Substitutions in an antibody Fv against bacterial XisI

The target is the bacterial XisI protein: MEGMNYPELVKTVLARHTEYHASKGTEKELIFDCERNSYLVVHVGWENNERAYGTIIHVDIRDGKIWIQRDFTEEGVASELVDLGVPKTDIVLGFKPPYMRQFTDFASV

The starting Fv, with VH and VL each numbered sequentially, is: VH: QITLKESGPTLVKPTQTLTLTCTVSGFSLTSANVNWIRQPPGKALEWLGVIISWGYPRYNAAFMSRLTITKDNSKNQVVLTMNNMDPVDTATYYCARDERIGTSRYFVYWGQGTLVTVSS VL: DIQMTQSPSSLSASVGDRVTITCKASQDIGKDLAWYQQKPGKAPKLLIYDASNRFTGVPDRFSGSGYGTDFTFTISSLQPEDIATYFCQQRASGSATFGQGTKLEIK

Backbone model:
Amino acid sequence: MEGMNYPELVKTVLARHTEYHASKGTEKELIFDCERNSYLVVHVGWENNERAYGTIIHVDIRDGKIWIQRDFTEEGVASELVDLGVPKTDIVLGFKPPYMRQFTDFASV
Amino acid sequence: QITLKESGPTLVKPTQTLTLTCTVSGFSLTSANVNWIRQPPGKALEWLGVIISWGYPRYNAAFMSRLTITKDNSKNQVVLTMNNMDPVDTATYYCARDERIGTSRYFVYWGQGTLVTVSS
Amino acid sequence: DIQMTQSPSSLSASVGDRVTITCKASQDIGKDLAWYQQKPGKAPKLLIYDASNRFTGVPDRFSGSGYGTDFTFTISSLQPEDIATYFCQQRASGSATFGQGTKLEIK
Repeated sequence: MEGMNYPELVKTVLARHTEYHASKGTEKELIFDCERNSYLVVHVGWENNERAYGTIIHVDIRDGKIWIQRDFTEEGVASELVDLGVPKTDIVLGFKPPYMRQFTDFASV
Repeated sequence: QITLKESGPTLVKPTQTLTLTCTVSGFSLTSANVNWIRQPPGKALEWLGVIISWGYPRYNAAFMSRLTITKDNSKNQVVLTMNNMDPVDTATYYCARDERIGTSRYFVYWGQGTLVTVSS
Repeated sequence: DIQMTQSPSSLSASVGDRVTITCKASQDIGKDLAWYQQKPGKAPKLLIYDASNRFTGVPDRFSGSGYGTDFTFTISSLQPEDIATYFCQQRASGSATFGQGTKLEIK
């Protein structure tokens, strides 16, 4: 009965982070690869004649777990997913070295 | 001062729909999650669901077929709607704001509760 | 869903006694457990969060311990104002789940 749809929860969280822009001249692009279960938010644009480009959020879904590969948000994608009901044991902080993950409340793999 | 207060009918008949309103003060609904929790007389608390700060509702699977939680941020109101009430649904209904303390959320602010009796 | 089994269901003790209440989770919940006090006709009050941390303003006679599936709540020296029902609660994943409560009375 826990038939939570992790792709839909991840898309919902990532889409929320594109609803508001703090800077003119930039945008946040959603890139959803549903076939490979990779979901990105990319910051794209120009600020004061400098290229603004980079991945803000990168999430993969693998083996029934949500891997947060990159997260530059203030709130933290992991905590947002937990608020949506995702168990901490189904979330991996992929941006941390493997040996460091055992010191978190999240899964190591 | 953070407060929550439940209001609505105290008596409903079996099969009717219950609508309860939680009115909040001292905080914005855009900055907090509001939960509904009930307690049948003499029994354990049961979490019904939550509406999170940005408007996404989540429900206890046991109730989700007949439960809807919505909110109106400008009115400071969170509304619980529960269809097809039965005498076993007689309980004190609470709304509660959770707080993130560390990596988890716990129920810190509670309303006083409202007893809803379901009987003919 | 994660089940919380609390024991004992009721308890009588004297002022000054050490009181111990246990909670068992049906699966590993790490430290994501809270203890609440509920007096008759009132909403619960949070006492302990993350299994062992006292919430603001909670007297130090209240303590908690445990990790994983087995958790303990202790009142080191029972006071008359501690008459209440005590609940554990998990929020590790999915729905929040409460223990059935322990009614504490003074002899």

Nothing here has been measured, and every structure and effect on binding is a model's prediction.

Trial 1 changes VH threonine 103 to glycine and VL glycine 94 to valine, and predicted affinity is far lower. Thr103 hydrogen-bonds to target Lys88 and Asp105, while Gly94 grazes target Gly85. The variant cannot be placed reliably on the target, and either the missing hydroxyl or the added bulk could be responsible.

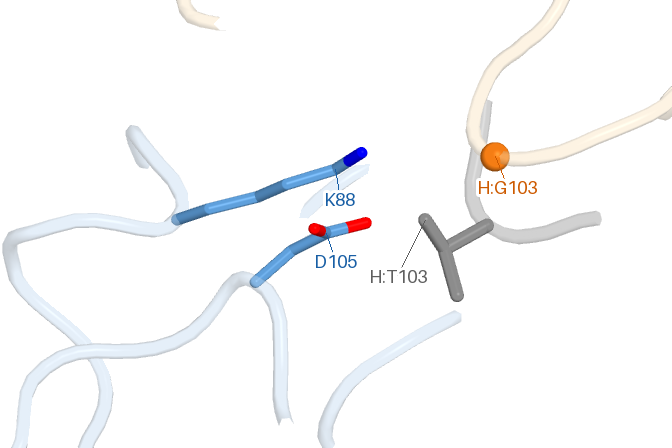
VH threonine 103 to glycine, with the old residue gray, the new one orange, and target Lys88 and Asp105 blue. Throughout, dashed lines are the polar contacts of just the one model drawn; the text counts only contacts that most of the models share.

Trial 2, VH asparagine 33 to serine, ranks far lower than the start. Asn33 only brushes target Asp83, and the serine variant has no dependable binding mode. So faint a contact does not explain so large a loss.

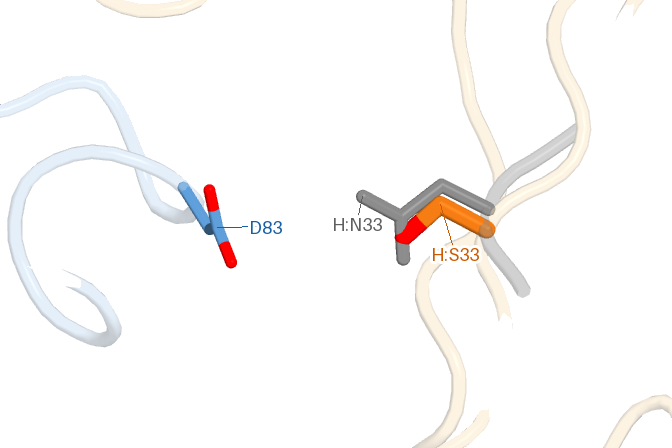
VH asparagine 33 to serine, with target Asp83.

Trial 3 changes VH arginine 58 to proline, which is computed to be strongly unfavorable. Arg58 lies against target Leu84 and Gly85 and hydrogen-bonds to the Leu84 backbone. The variant's placement is uncertain, but proline cannot donate that bond and may distort CDR-H2.

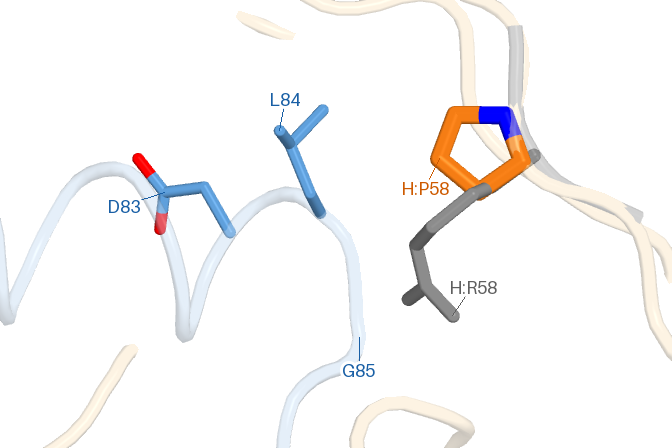
VH arginine 58 to proline, overlaid on the earlier pose with target Asp83, Leu84 and Gly85.

In trial 4, VL glycine 94 to tyrosine sharply lowers predicted affinity. No convincing complex emerges. As with valine, a side chain may be hard to fit beside target Gly85, or the loop may need glycine's flexibility.

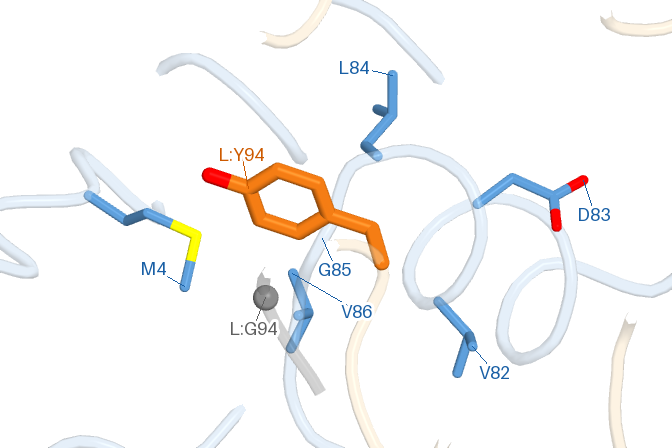
VL glycine 94 to tyrosine, overlaid on the earlier pose with target Met4 and Val82 through Val86.

Trial 5 takes VH tryptophan 54 to tyrosine and ranks much lower. Trp54 rests on target Thr12, Arg16 and Leu84. The variant's pose is unresolved, but a smaller ring may be unable to span this helical surface.

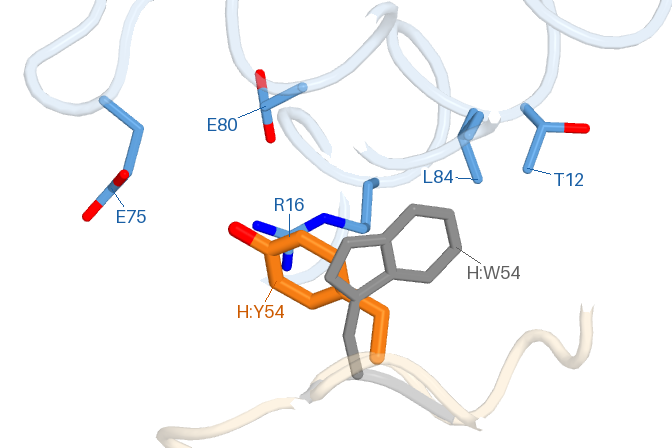
VH tryptophan 54 to tyrosine, overlaid on the earlier pose near target Thr12, Arg16 and Leu84.

Trial 6 pairs VH valine 108 to isoleucine with VL serine 93 to lysine, and is computed to be very unfavorable. Val108 has no lasting target contact, and Ser93 only skims target Gly85. Without a trustworthy pose for the variant, the cause stays open.

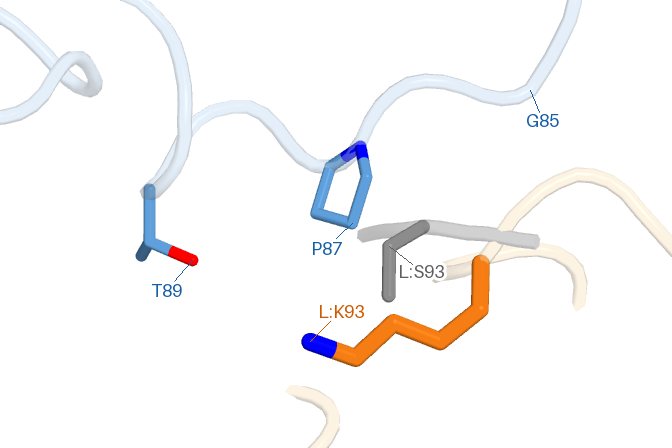
VL serine 93 to lysine, with target Gly85, Pro87 and Thr89.

Trial 7 changes VH serine 53 to tyrosine and VH glycine 102 to arginine, and predicted affinity is far higher. Neither original residue holds a steady contact. Now Arg102 forms a salt bridge with target Asp105, and Tyr53 lightly touches target Arg16, Glu75, Glu80 and Asp83. VH Thr103 also settles against target Lys88 and Phe106. Longer side chains seem to reach unused surface, though their contributions cannot be separated. Both are carried forward.

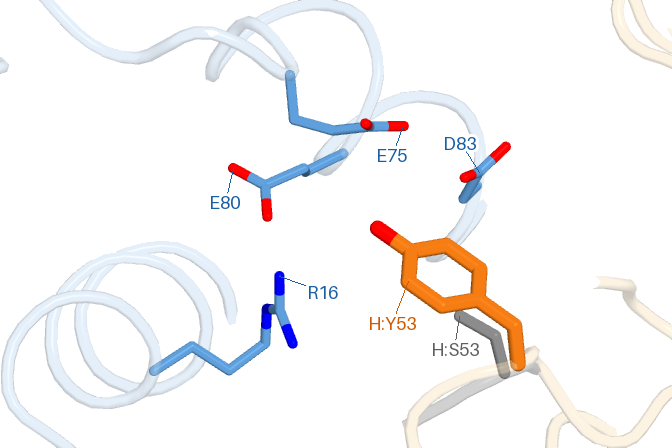
VH serine 53 to tyrosine, with target Arg16, Glu75, Glu80 and Asp83.

Trial 8, VH asparagine 33 to aspartate with VH arginine 102 to serine, ranks far lower than the best design so far. No reliable pose is found. Serine cannot keep the salt bridge to target Asp105, and aspartate may be repelled by target Asp83, so either could hurt.

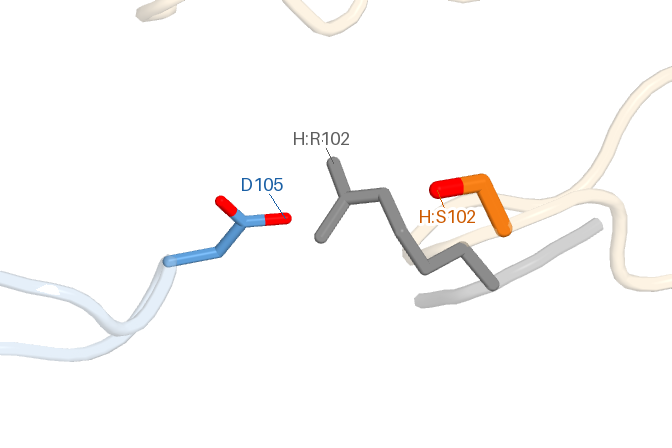
VH arginine 102 to serine, overlaid on the earlier pose with target Asp105.

Trial 9 changes VH arginine 100 to threonine, and predicted affinity falls steeply. Arg100 makes a salt bridge to target Glu75 and a hydrogen bond to target Ser79, and the short, neutral threonine keeps neither. The pose shifts, and VH Arg58, Thr103 and Arg105 also lose contacts, suggesting that Arg100 helps position the binder.

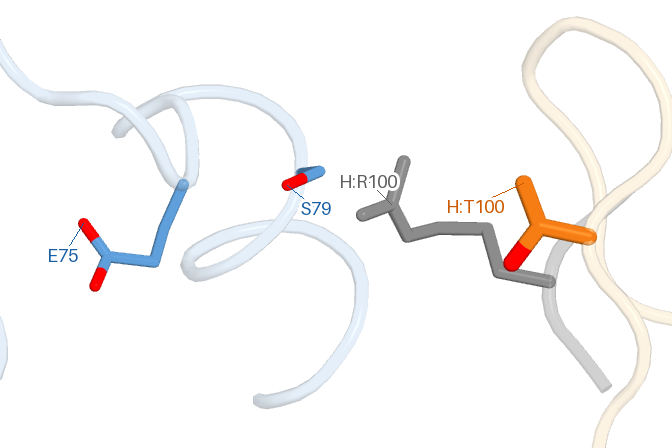
VH arginine 100 to threonine, with target Glu75 and Ser79.

Trial 10 combines VH tryptophan 54 to tyrosine with VH arginine 105 to lysine and ranks far lower. Arg105 lies against target Asp83 and pairs with its charge, whereas the variant has no clear placement. Tyr54 is already costly alone in trial 5, so lysine's share is unknown.

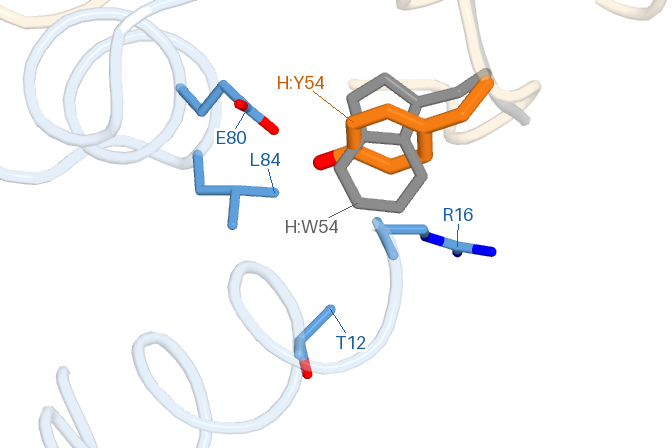
VH tryptophan 54 to tyrosine, with target Thr12, Arg16, Glu80 and Leu84.

In trial 11, VL alanine 92 to leucine leaves predicted affinity essentially unchanged. Both residues merely graze target Pro87 and Lys88. Elsewhere, lost contacts from VH Arg58 and Thr103 may be offset by less repulsion between VL Asp32 and target Asp105. Alanine stays.

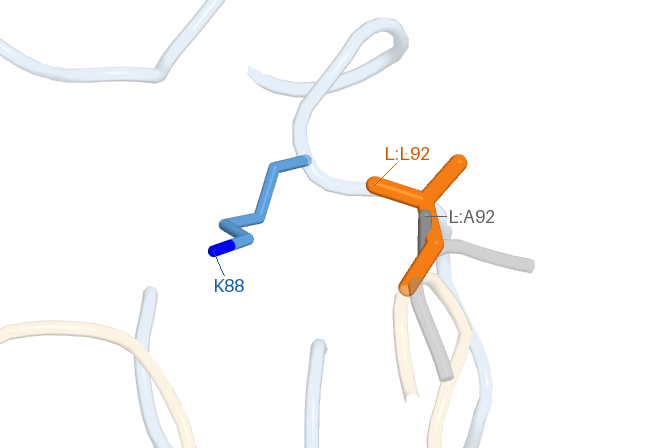
VL alanine 92 to leucine, with target Lys88.

Trial 12, VH arginine 58 to serine, is computed to be strongly unfavorable. Serine keeps the hydrogen bond to the target Leu84 backbone, but loses the one to the Asp83 backbone and the packing against Leu84 and Gly85. A small polar side chain apparently covers too little of this patch.

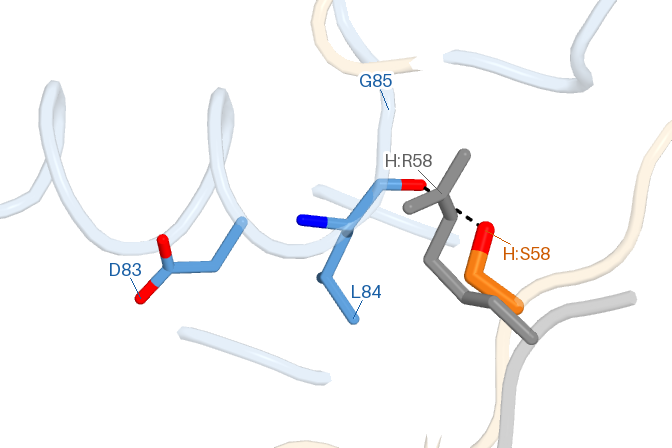
VH arginine 58 to serine, with target Asp83, Leu84 and Gly85.

Trial 13 changes VH arginine 100 to threonine and VH arginine 102 to asparagine, and predicted affinity is much lower. The salt bridges to target Glu75 and Asp105 vanish, and VH Asp98 comes near the like-charged target Asp83. New hydrogen bonds from VH Asn33 and Tyr53 to target Asp83 and Glu80, respectively, do not appear to compensate.

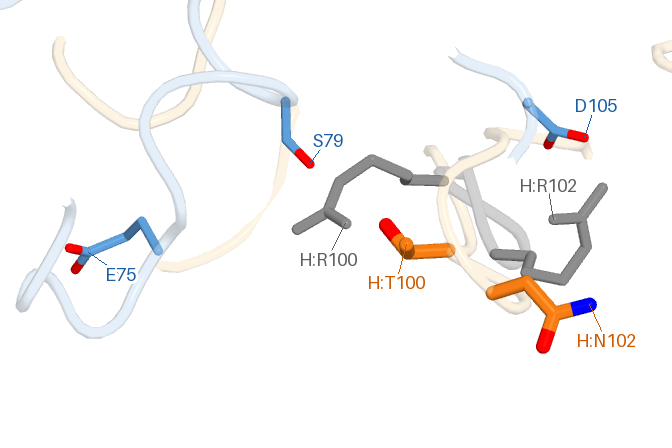
VH arginine 100 to threonine and arginine 102 to asparagine, with target Glu75, Ser79 and Asp105.

Trial 14 pairs VH arginine 58 to valine with VL alanine 92 to phenylalanine and ranks higher. Valine gives up arginine's hydrogen bonds but, unlike serine, stays packed against target Leu84. Phe92 lies on target Pro87 and Thr89, where alanine and leucine make little contact, and VL Ser93 also meets Pro87. Aromatic rings pack well against proline, so the gain may come from Phe92, but valine's own effect is not isolated. Both substitutions are kept.

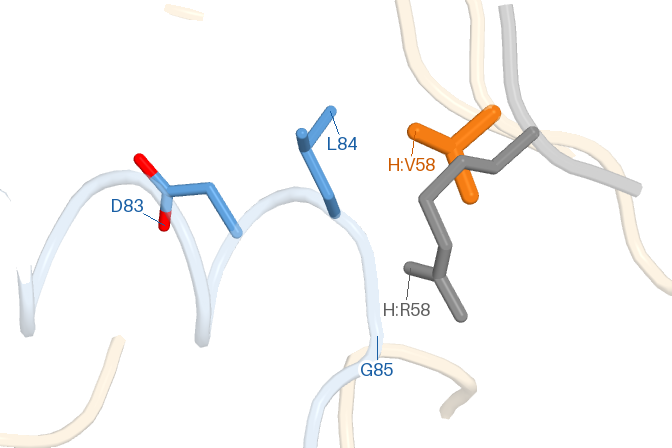
VH arginine 58 to valine, with target Asp83, Leu84 and Gly85.

Trial 15, VH asparagine 33 to glutamine with VH arginine 105 to leucine, is computed to be highly unfavorable. Both positions leave target Asp83 as the binder adopts a different pose, with Gln33 on target Phe103 and Leu105 on target Met100 and Phe103. Losing the salt bridge may remove an anchor for the original orientation.

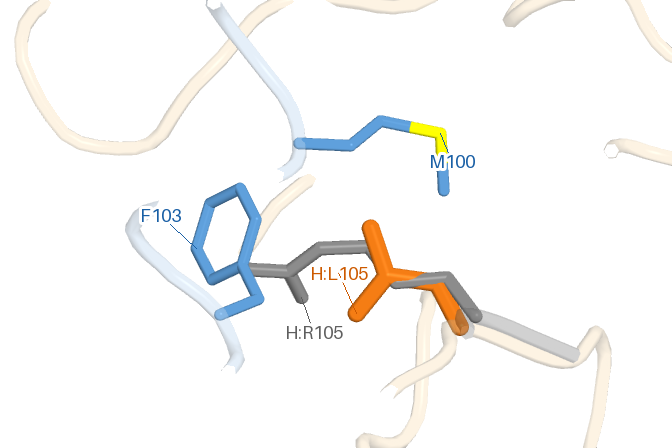
VH arginine 105 to leucine, with the earlier binder overlaid on the new pose near target Met100 and Phe103.

Trial 16 changes VL glycine 30 to threonine, and predicted affinity is higher. Glycine has no steady contact, while threonine just reaches target Thr89. Meanwhile, VL Ser93 loses its packing against target Pro87, and VL Asp50 nears the like-charged target Asp105, so the contacts hardly explain the gain. Thr30 joins the best design so far.

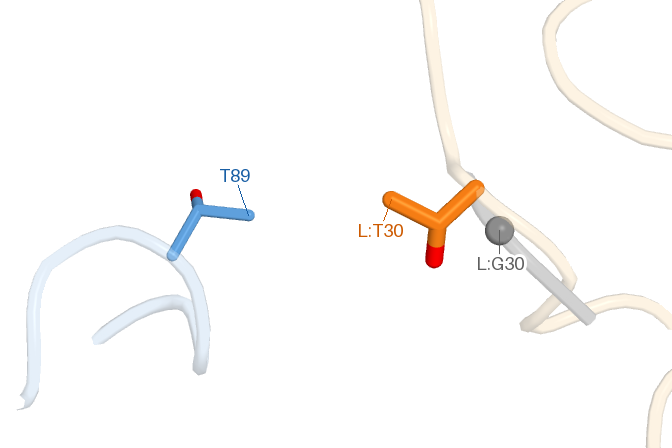
VL glycine 30 to threonine, with target Thr89.

Trial 17 changes VH isoleucine 52 to valine and VH arginine 105 to lysine, and ranks far lower. Val52 retains contact with target Asp83 and adds Leu84, but Lys105 loses the Asp83 salt bridge and sits near the positive target Lys88. Lysine is the likelier cause, though it is never tested alone, since arginine's broad, flat head can engage a carboxylate in ways lysine cannot.

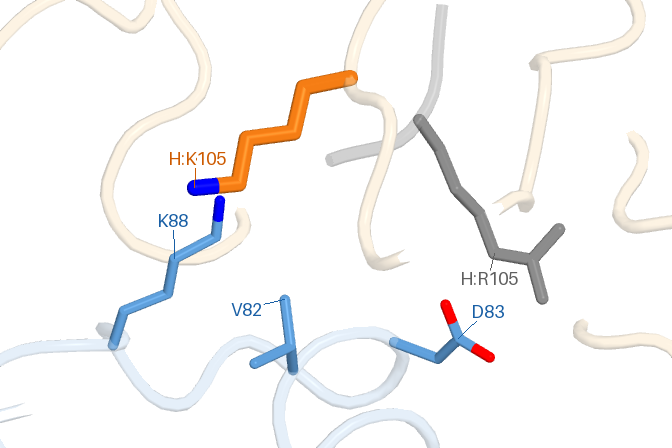
VH arginine 105 to lysine, with target Val82, Asp83 and Lys88.

The overall best design comes from trial 16 and carries VH Tyr53, Val58 and Arg102 with VL Thr30 and Phe92. It ranks far higher than the start, and its interface is predicted with confidence.

Its sequence is: VH: QITLKESGPTLVKPTQTLTLTCTVSGFSLTSANVNWIRQPPGKALEWLGVIIYWGYPVYNAAFMSRLTITKDNSKNQVVLTMNNMDPVDTATYYCARDERIRTSRYFVYWGQGTLVTVSS VL: DIQMTQSPSSLSASVGDRVTITCKASQDITKDLAWYQQKPGKAPKLLIYDASNRFTGVPDRFSGSGYGTDFTFTISSLQPEDIATYFCQQRFSGSATFGQGTKLEIK

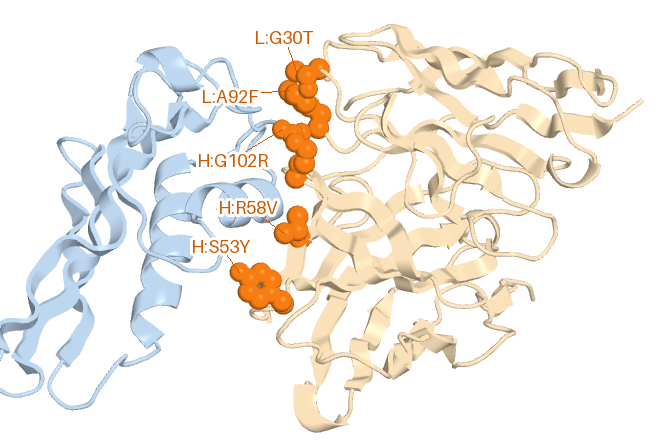
The final complex, with the target pale blue, the binder pale orange, and side chains that differ from the start as orange spheres.

Against this target, the predictions favor arginines in CDR-H3: VH Arg105 at target Asp83, VH Arg102 at target Asp105, and VH Arg100 beside target Ser79. Polar and charged partners suit target Lys88, which is held by VH Thr103, VH Ser104 and VL Asp32, while VL Lys31 pairs with target Asp105.

They also favor broad packing. VH Trp54 and Tyr56 cover target Thr12 and Leu84, and VH position 58 appears to need a side chain that packs against Leu84. VH Tyr53 reaches target Glu75 and Glu80, and VL Phe92 covers target Pro87 and Thr89.

The predictions argue against shrinking VH Trp54, replacing the CDR-H3 arginines, putting proline or serine at VH position 58, or adding bulk at VL Gly94. Every variant that replaces VH Asn33 also ranks far lower, so a faint contact does not mean a position is free to change.